Sequence edits in a minibinder against an SRPBCC family protein

The surface covered by this 63-residue minibinder is formed from loops, strands and helices of an SRPBCC family protein from Ferrovibrio sp., and is rich in proline, methionine and aromatic residues. All structures and changes in binding described here are predictions, not measurements.

Target sequence: MKSTDAGGDESAFVITRVVDAPRELVWRMYTQADHLKNWFGPKGFPMTHCSMDLRVGGMFHYCLQMPGGGSEMWGRWIFRAIEPPRRLVTVTSFSDAEGGVTRHPLAPGWPLHMLGETLFDDEADGKTRITVTTTALDASEAEIATFKGGFASMTQGWSGTFQQFSDYLATLK

Starting binder: MEIKIYIENYIKYKKYLIIVYKVDDGEKVEYISKIYDLETKEEMSDELLEYYRKKFLDFLSHQ

Co-folded model of the target and the binder:
Amino acid sequence: MKSTDAGGDESAFVITRVVDAPRELVWRMYTQADHLKNWFGPKGFPMTHCSMDLRVGGMFHYCLQMPGGGSEMWGRWIFRAIEPPRRLVTVTSFSDAEGGVTRHPLAPGWPLHMLGETLFDDEADGKTRITVTTTALDASEAEIATFKGGFASMTQGWSGTFQQFSDYLATLK
Amino acid sequence: MEIKIYIENYIKYKKYLIIVYKVDDGEKVEYISKIYDLETKEEMSDELLEYYRKKFLDFLSHQ
């Protein structure tokens, strides 16, 4: 059996990126809807709706539009911890337009809820190291296996999202 | 007992419609996906389905 050490948990997705901004700005980019609208989500899928209730138990609710007149893809974060400027903990899921929880639209075996932790650490030269850790929350063994099978896809998705983050950050300087 | 088939969910993307079906035979539930041309409703190849399923897994899974 694998260790219960969080650093050695093979069922946790982890991605780290260094960005060229101080933590205070990075924090605002993650916690203000007007910023999130400009960078959060897969490349090429504009955010057409967003609302932010930044408090423990509050919700960030958003809609990403698929290109070509395609489906709307709703998601939500429920804040579990807000420790500015260093740590944000969210319970995330797909959503309907009313903020209710829905399953992954194409993968019924995907966990219903994920637990996300985002850490913001000071880095040299006024930069910030962002670490995103995601685990399946209250998931069956089958859902955890499906989640682990998605790690490469999540790396690719987050890499594109972090590129948008960096591009948007450049417009603020 | 009868096999029951439901539309579990669907996505429209470009000229395609991808439908996830829930198949319930009273003992177990299975999920089957199909991809169709959105306009003509003709079923398209499994290779095209797997290409778009992987693409959407990449797209939708970084939440």

The binder's strands lie against the target loops around S71 and P105, while its helix and tail reach target P42, F45, F94, W110 and W158. Edits always refer to the binder. Each mutant is compared with the template, the best design so far.

The mutant with D58E and F59M is predicted to bind better than the starting design. In the helix, D58 hydrogen-bonds to target S153, whereas the longer E58 gives up that bond and rests against both S153 and Q156. M59 keeps the phenylalanine's contacts with target P42 and F45, a nonpolar patch suited to either residue. The edits cannot be credited separately, and both enter the template.

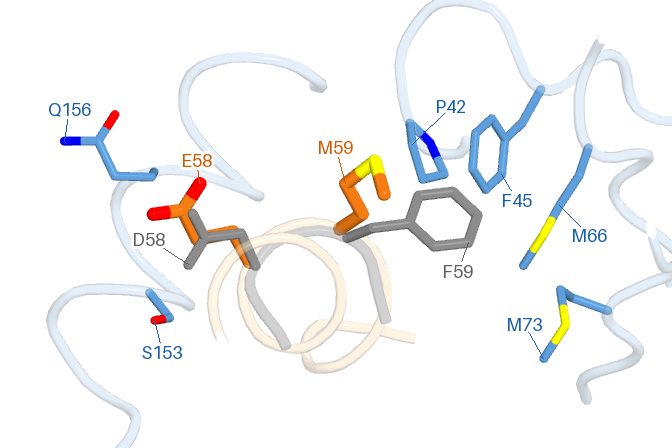
F59M and D58E near target P42, F45, S153 and Q156, with old side chains gray, new ones orange and target residues blue. In every panel, a dashed line is a polar contact in that particular model; some don't hold up in repeat predictions, and the text doesn't count them.

I11Y makes the binder stick far less tightly in the prediction. On the first strand, I11 lies against target M66, P105 and L106, and with tyrosine no reliable complex is obtained. The larger, more polar side chain may be hard to accommodate in this template, which retains isoleucine.

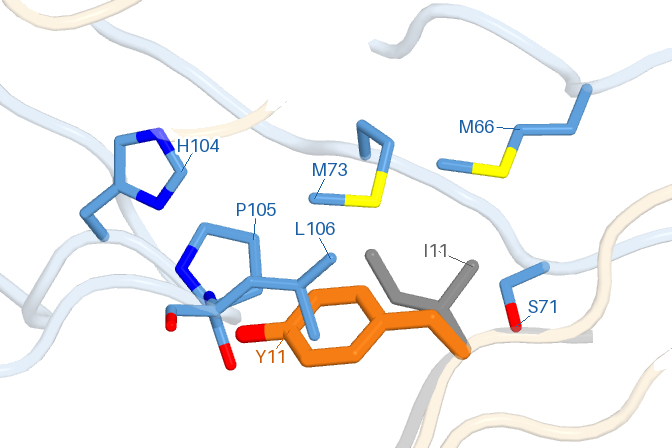
I11Y overlaid on the template's pose, near target M66, S71, P105 and L106.

S61Y is modelled as a worse binder. The helix serine touches target M154, while tyrosine also reaches G157 and W158, hydrogen-bonding to their backbones and to T161. These added contacts do not explain the loss, and serine stays.

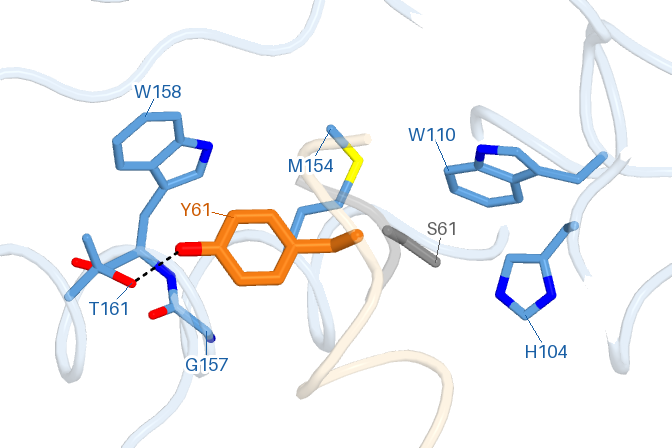
S61Y with target M154, G157, W158 and T161.

With V20Y, L57E, M59F and H62S, predicted affinity is greatly lowered. No dependable pose emerges, and the edits are dropped. L57E puts a charge where leucine meets target W110, H62S removes the ring that meets target W158 and T161, and V20Y adds bulk beside target L106 and P108. M59F merely restores the starting residue, but the others cannot be told apart as causes.

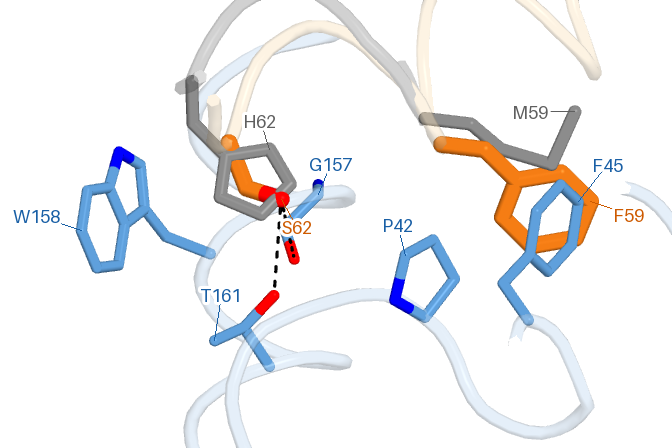
H62S and M59F with target P42, F45, W158 and T161.

As a result of L60W and S61T, computed affinity decreases. Tryptophan keeps the leucine's contacts with target F94, H104 and P105 and extends to F45, M66 and M73, while threonine adds target W110 to M154. The extra bulk may strain the fit of the helix, although the contacts do not show this. Neither edit is kept.

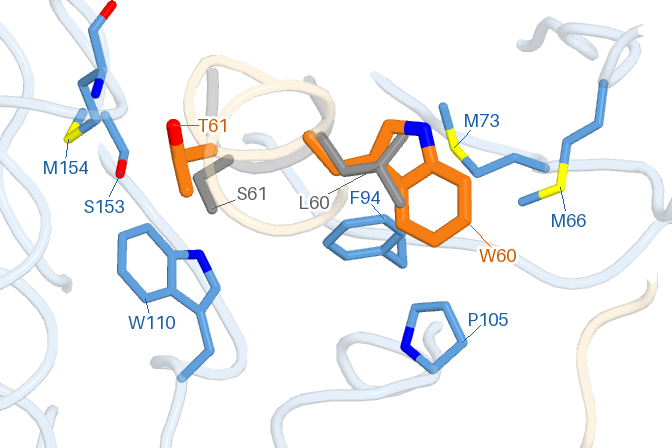
L60W and S61T with target M66, M73, F94, W110 and M154.

The mutant carrying I11L, K12S, E58T and H62L looks, in the model, like a worse binder than the template. L11 loses target P105, and T58 leaves target Q156 but bonds to the S153 backbone. S12 preserves the bonds to target S71, as expected for an interaction made through the main chain. L62 loses the histidine's hold on target W158 and T161 and only grazes F40 and Y62. The lost contacts may account for the result, and the template stands.

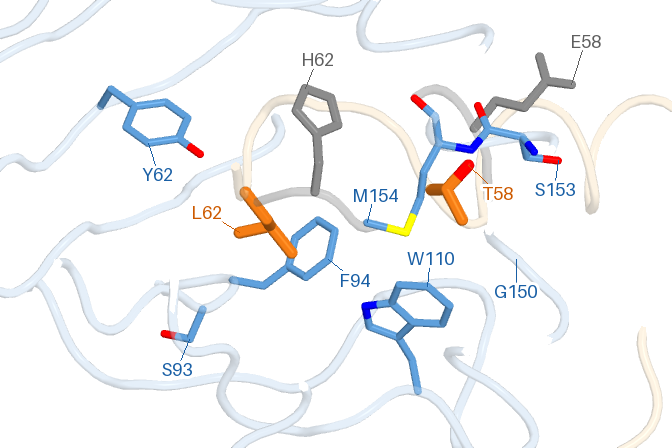
H62L and E58T near target Y62, F94 and S153, with the old binder overlaid on the new pose.

Together, I18L and E58Y are expected to loosen binding greatly. The mutant has no convincing placement and is discarded. One edit moves the branch point of a second-strand side chain touching target L106, and the other sets a large ring beside target S153 and Q156. Either could disturb the fit.

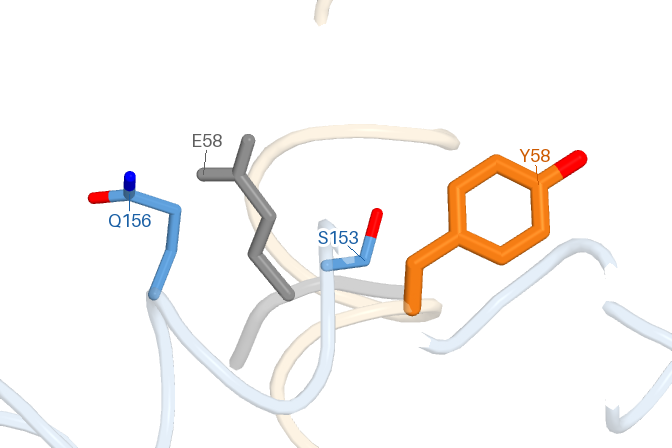
E58Y overlaid on the template's pose, beside target S153 and Q156.

The pair F56V and H62L is predicted to be roughly neutral. The smaller V56 keeps target L106 but loses M66. L62 cannot hydrogen-bond to target T161, yet here lies against it and against G41, P42, G157 and W158. Elsewhere, binder R53 and L57 gain contact with target L106 as I18 loses it. Gains and losses may cancel, and the template is unchanged.

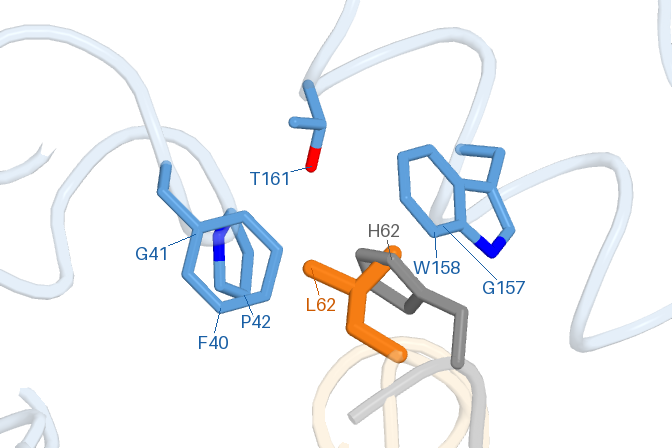
H62L with target G41, P42, G157, W158 and T161.

With Y13R, K54R, L57Q and H62Q, modelled affinity falls sharply. No trustworthy complex forms, and the set is rejected. Y13 lies on target F45, M66 and P67, and L57 on target W110, so charged or polar replacements plausibly suit them poorly. H62Q also removes the ring beside target W158, whereas K54 has no stable contact to lose.

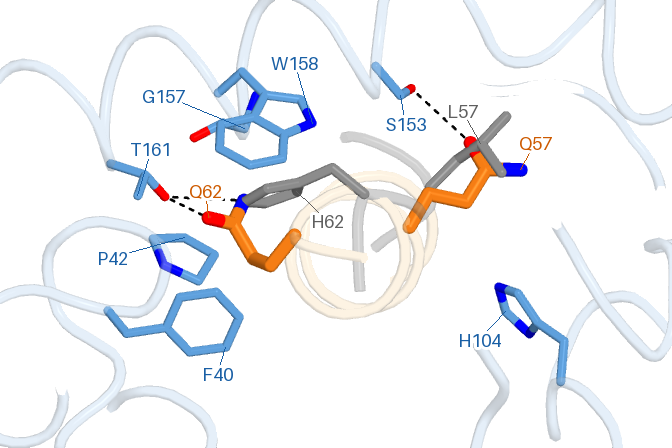
H62Q and L57Q with target P42, S153, W158 and T161.

As a result of E58N, predicted affinity decreases. Asparagine keeps the contacts with target S153 and Q156 and hydrogen-bonds to both, and binder R53 gains a bond to the target L106 backbone. The contacts leave the loss unexplained, although asparagine generally favors a helix less than glutamate does. E58 remains.

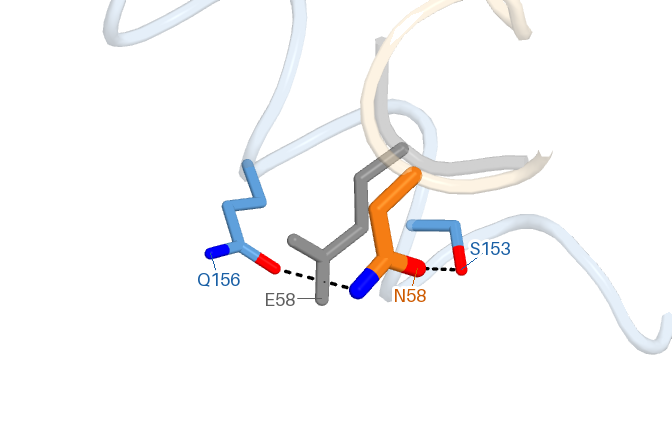
E58N with target S153 and Q156.

The L57M mutant looks neither better nor worse than the template in the prediction. Methionine stays on target W110 and exchanges S153 for H104. Either nonpolar side chain appears adequate beside the tryptophan, and leucine is retained.

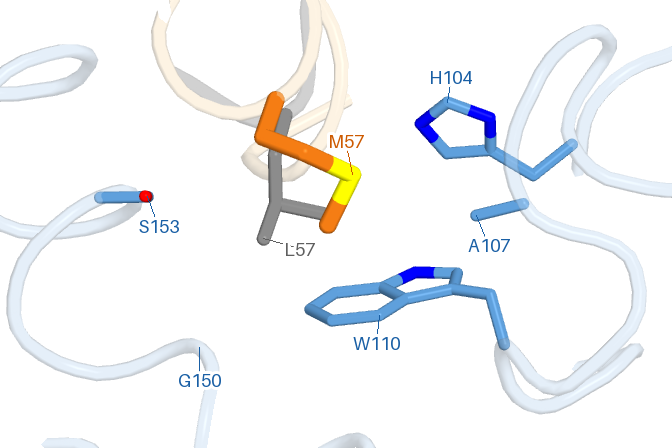
L57M with target H104, W110 and S153.

I18V, Y31L, L60Q and S61D together make the binder stick far less tightly, by the computation. No credible pose is found. The strand edits shorten side chains that meet target L106 and P108, and the helix edits put an amide beside target F94 and a charge beside M154. Burying polar groups there could be costly, but no edit is isolated and none is kept.

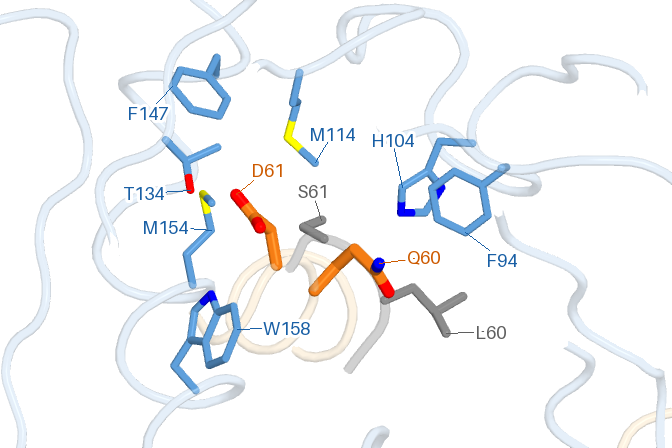
L60Q and S61D overlaid on the template's pose, near target F94, H104, M154 and W158.

K55L is modelled as a better binder. Neither residue at this helix position touches the target consistently, but the neighboring F56 gains contact with target M73. The effect is presumably indirect, perhaps through the packing of the helix within the binder. L55 joins the template.

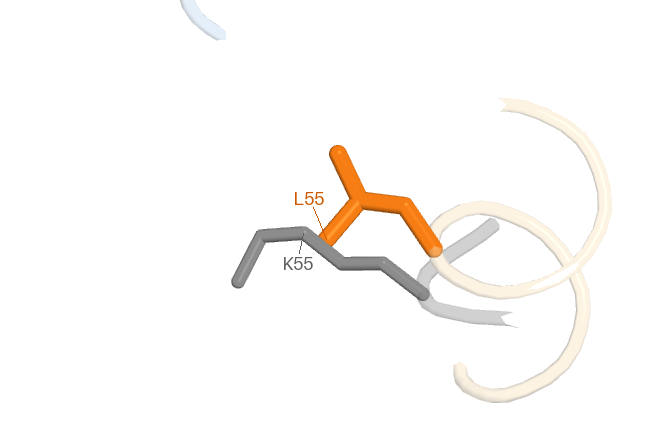
K55L, with no target residue close enough to be drawn.

With V20L, predicted affinity is raised. On the second strand, valine by now touches target P105 and P108, and leucine keeps both while also reaching R103. The longer nonpolar side chain probably fills the space against this loop more fully, and it is carried forward.

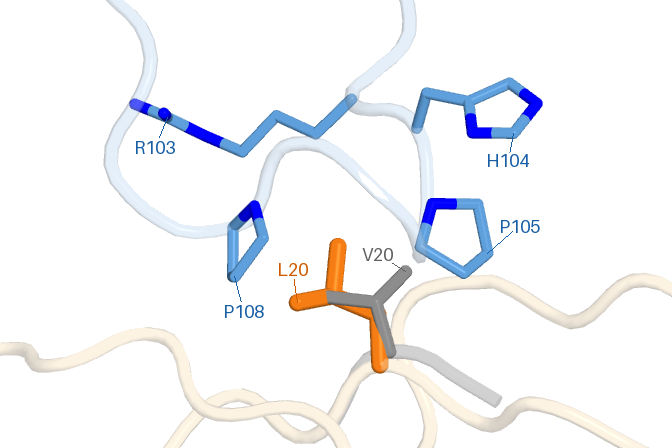
V20L with target R103, P105 and P108.

As a result of I11Y, K14G, M44Q and E58P, computed affinity increases, and all four are adopted. Y11 keeps the isoleucine's contacts with target H104, P105 and L106 and adds a hydrogen bond to the S71 backbone. G14, in a loop, forms a main-chain bond with target G69 that lysine lacks, and K12 regains its bonds to target S71. P58 leaves target Q156 for the nonpolar P42 and F45, while position 44 remains without steady contact. Since I11Y alone fares badly in an earlier template, its effect evidently depends on the surrounding sequence. Glycine's flexibility may help the strand settle, but this is untested.

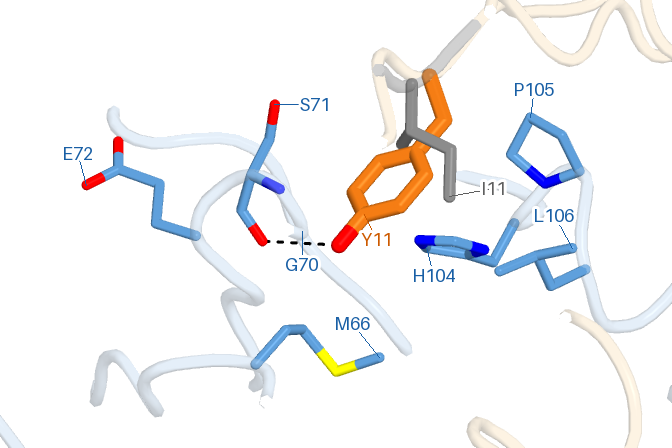
I11Y with target S71, H104, P105 and L106.

The F56Y mutant is predicted to bind worse than the template. F56 now sits among target M66, M73, F94, H104, L106 and A107, and tyrosine keeps all but A107. Its hydroxyl gains no hydrogen bond to the target and is probably ill suited to this largely nonpolar pocket. Phenylalanine stays.

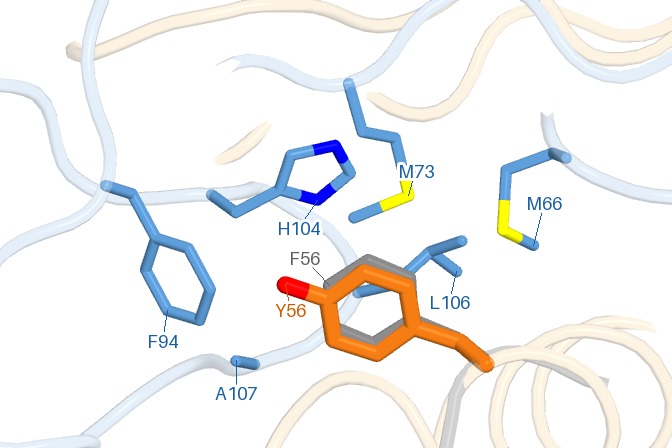
F56Y with target M66, M73, F94, H104, L106 and A107.

The best design overall carries I11Y, K14G, V20L, M44Q, K55L, D58P and F59M. It is predicted to bind far better than the starting design, with a confidently modelled interface.

Final binder: MEIKIYIENYYKYGKYLIILYKVDDGEKVEYISKIYDLETKEEQSDELLEYYRKLFLPMLSHQ

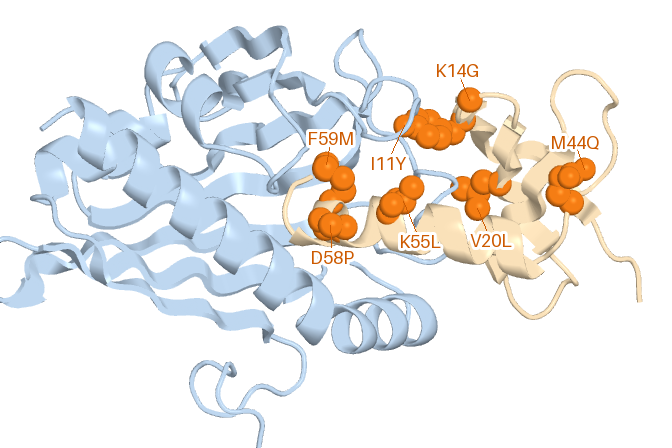
The final complex, with the target pale blue, the binder pale orange and side chains that differ from the start as orange spheres.

Against this target, the predictions favor a first strand that bonds to S71 and G69 through the main chain of binder positions 12 and 14, with Y13 lying along the target's M66 loop. Tyrosine at 11 is favored only in the later sequence, alongside G14 and P58. The target's P105 loop takes nonpolar side chains at binder positions 18 and 20, with leucine preferred to valine at 20, together with the ring of Y31.

In the helix, the predictions favor phenylalanine over tyrosine at 56, proline and methionine at 58 and 59 against target P42 and F45, leucine or methionine at 57, leucine at 55 and 60, and a small serine at 61. H62 in the tail fits target W158 and T161, although leucine is tolerated there alongside F56V. The predictions disfavor added bulk at 60 and 61, asparagine at 58 and, on the weaker evidence of combined edits, polar or charged replacements at 13, 57 and 60. Extra contacts or hydrogen bonds do not by themselves raise predicted affinity.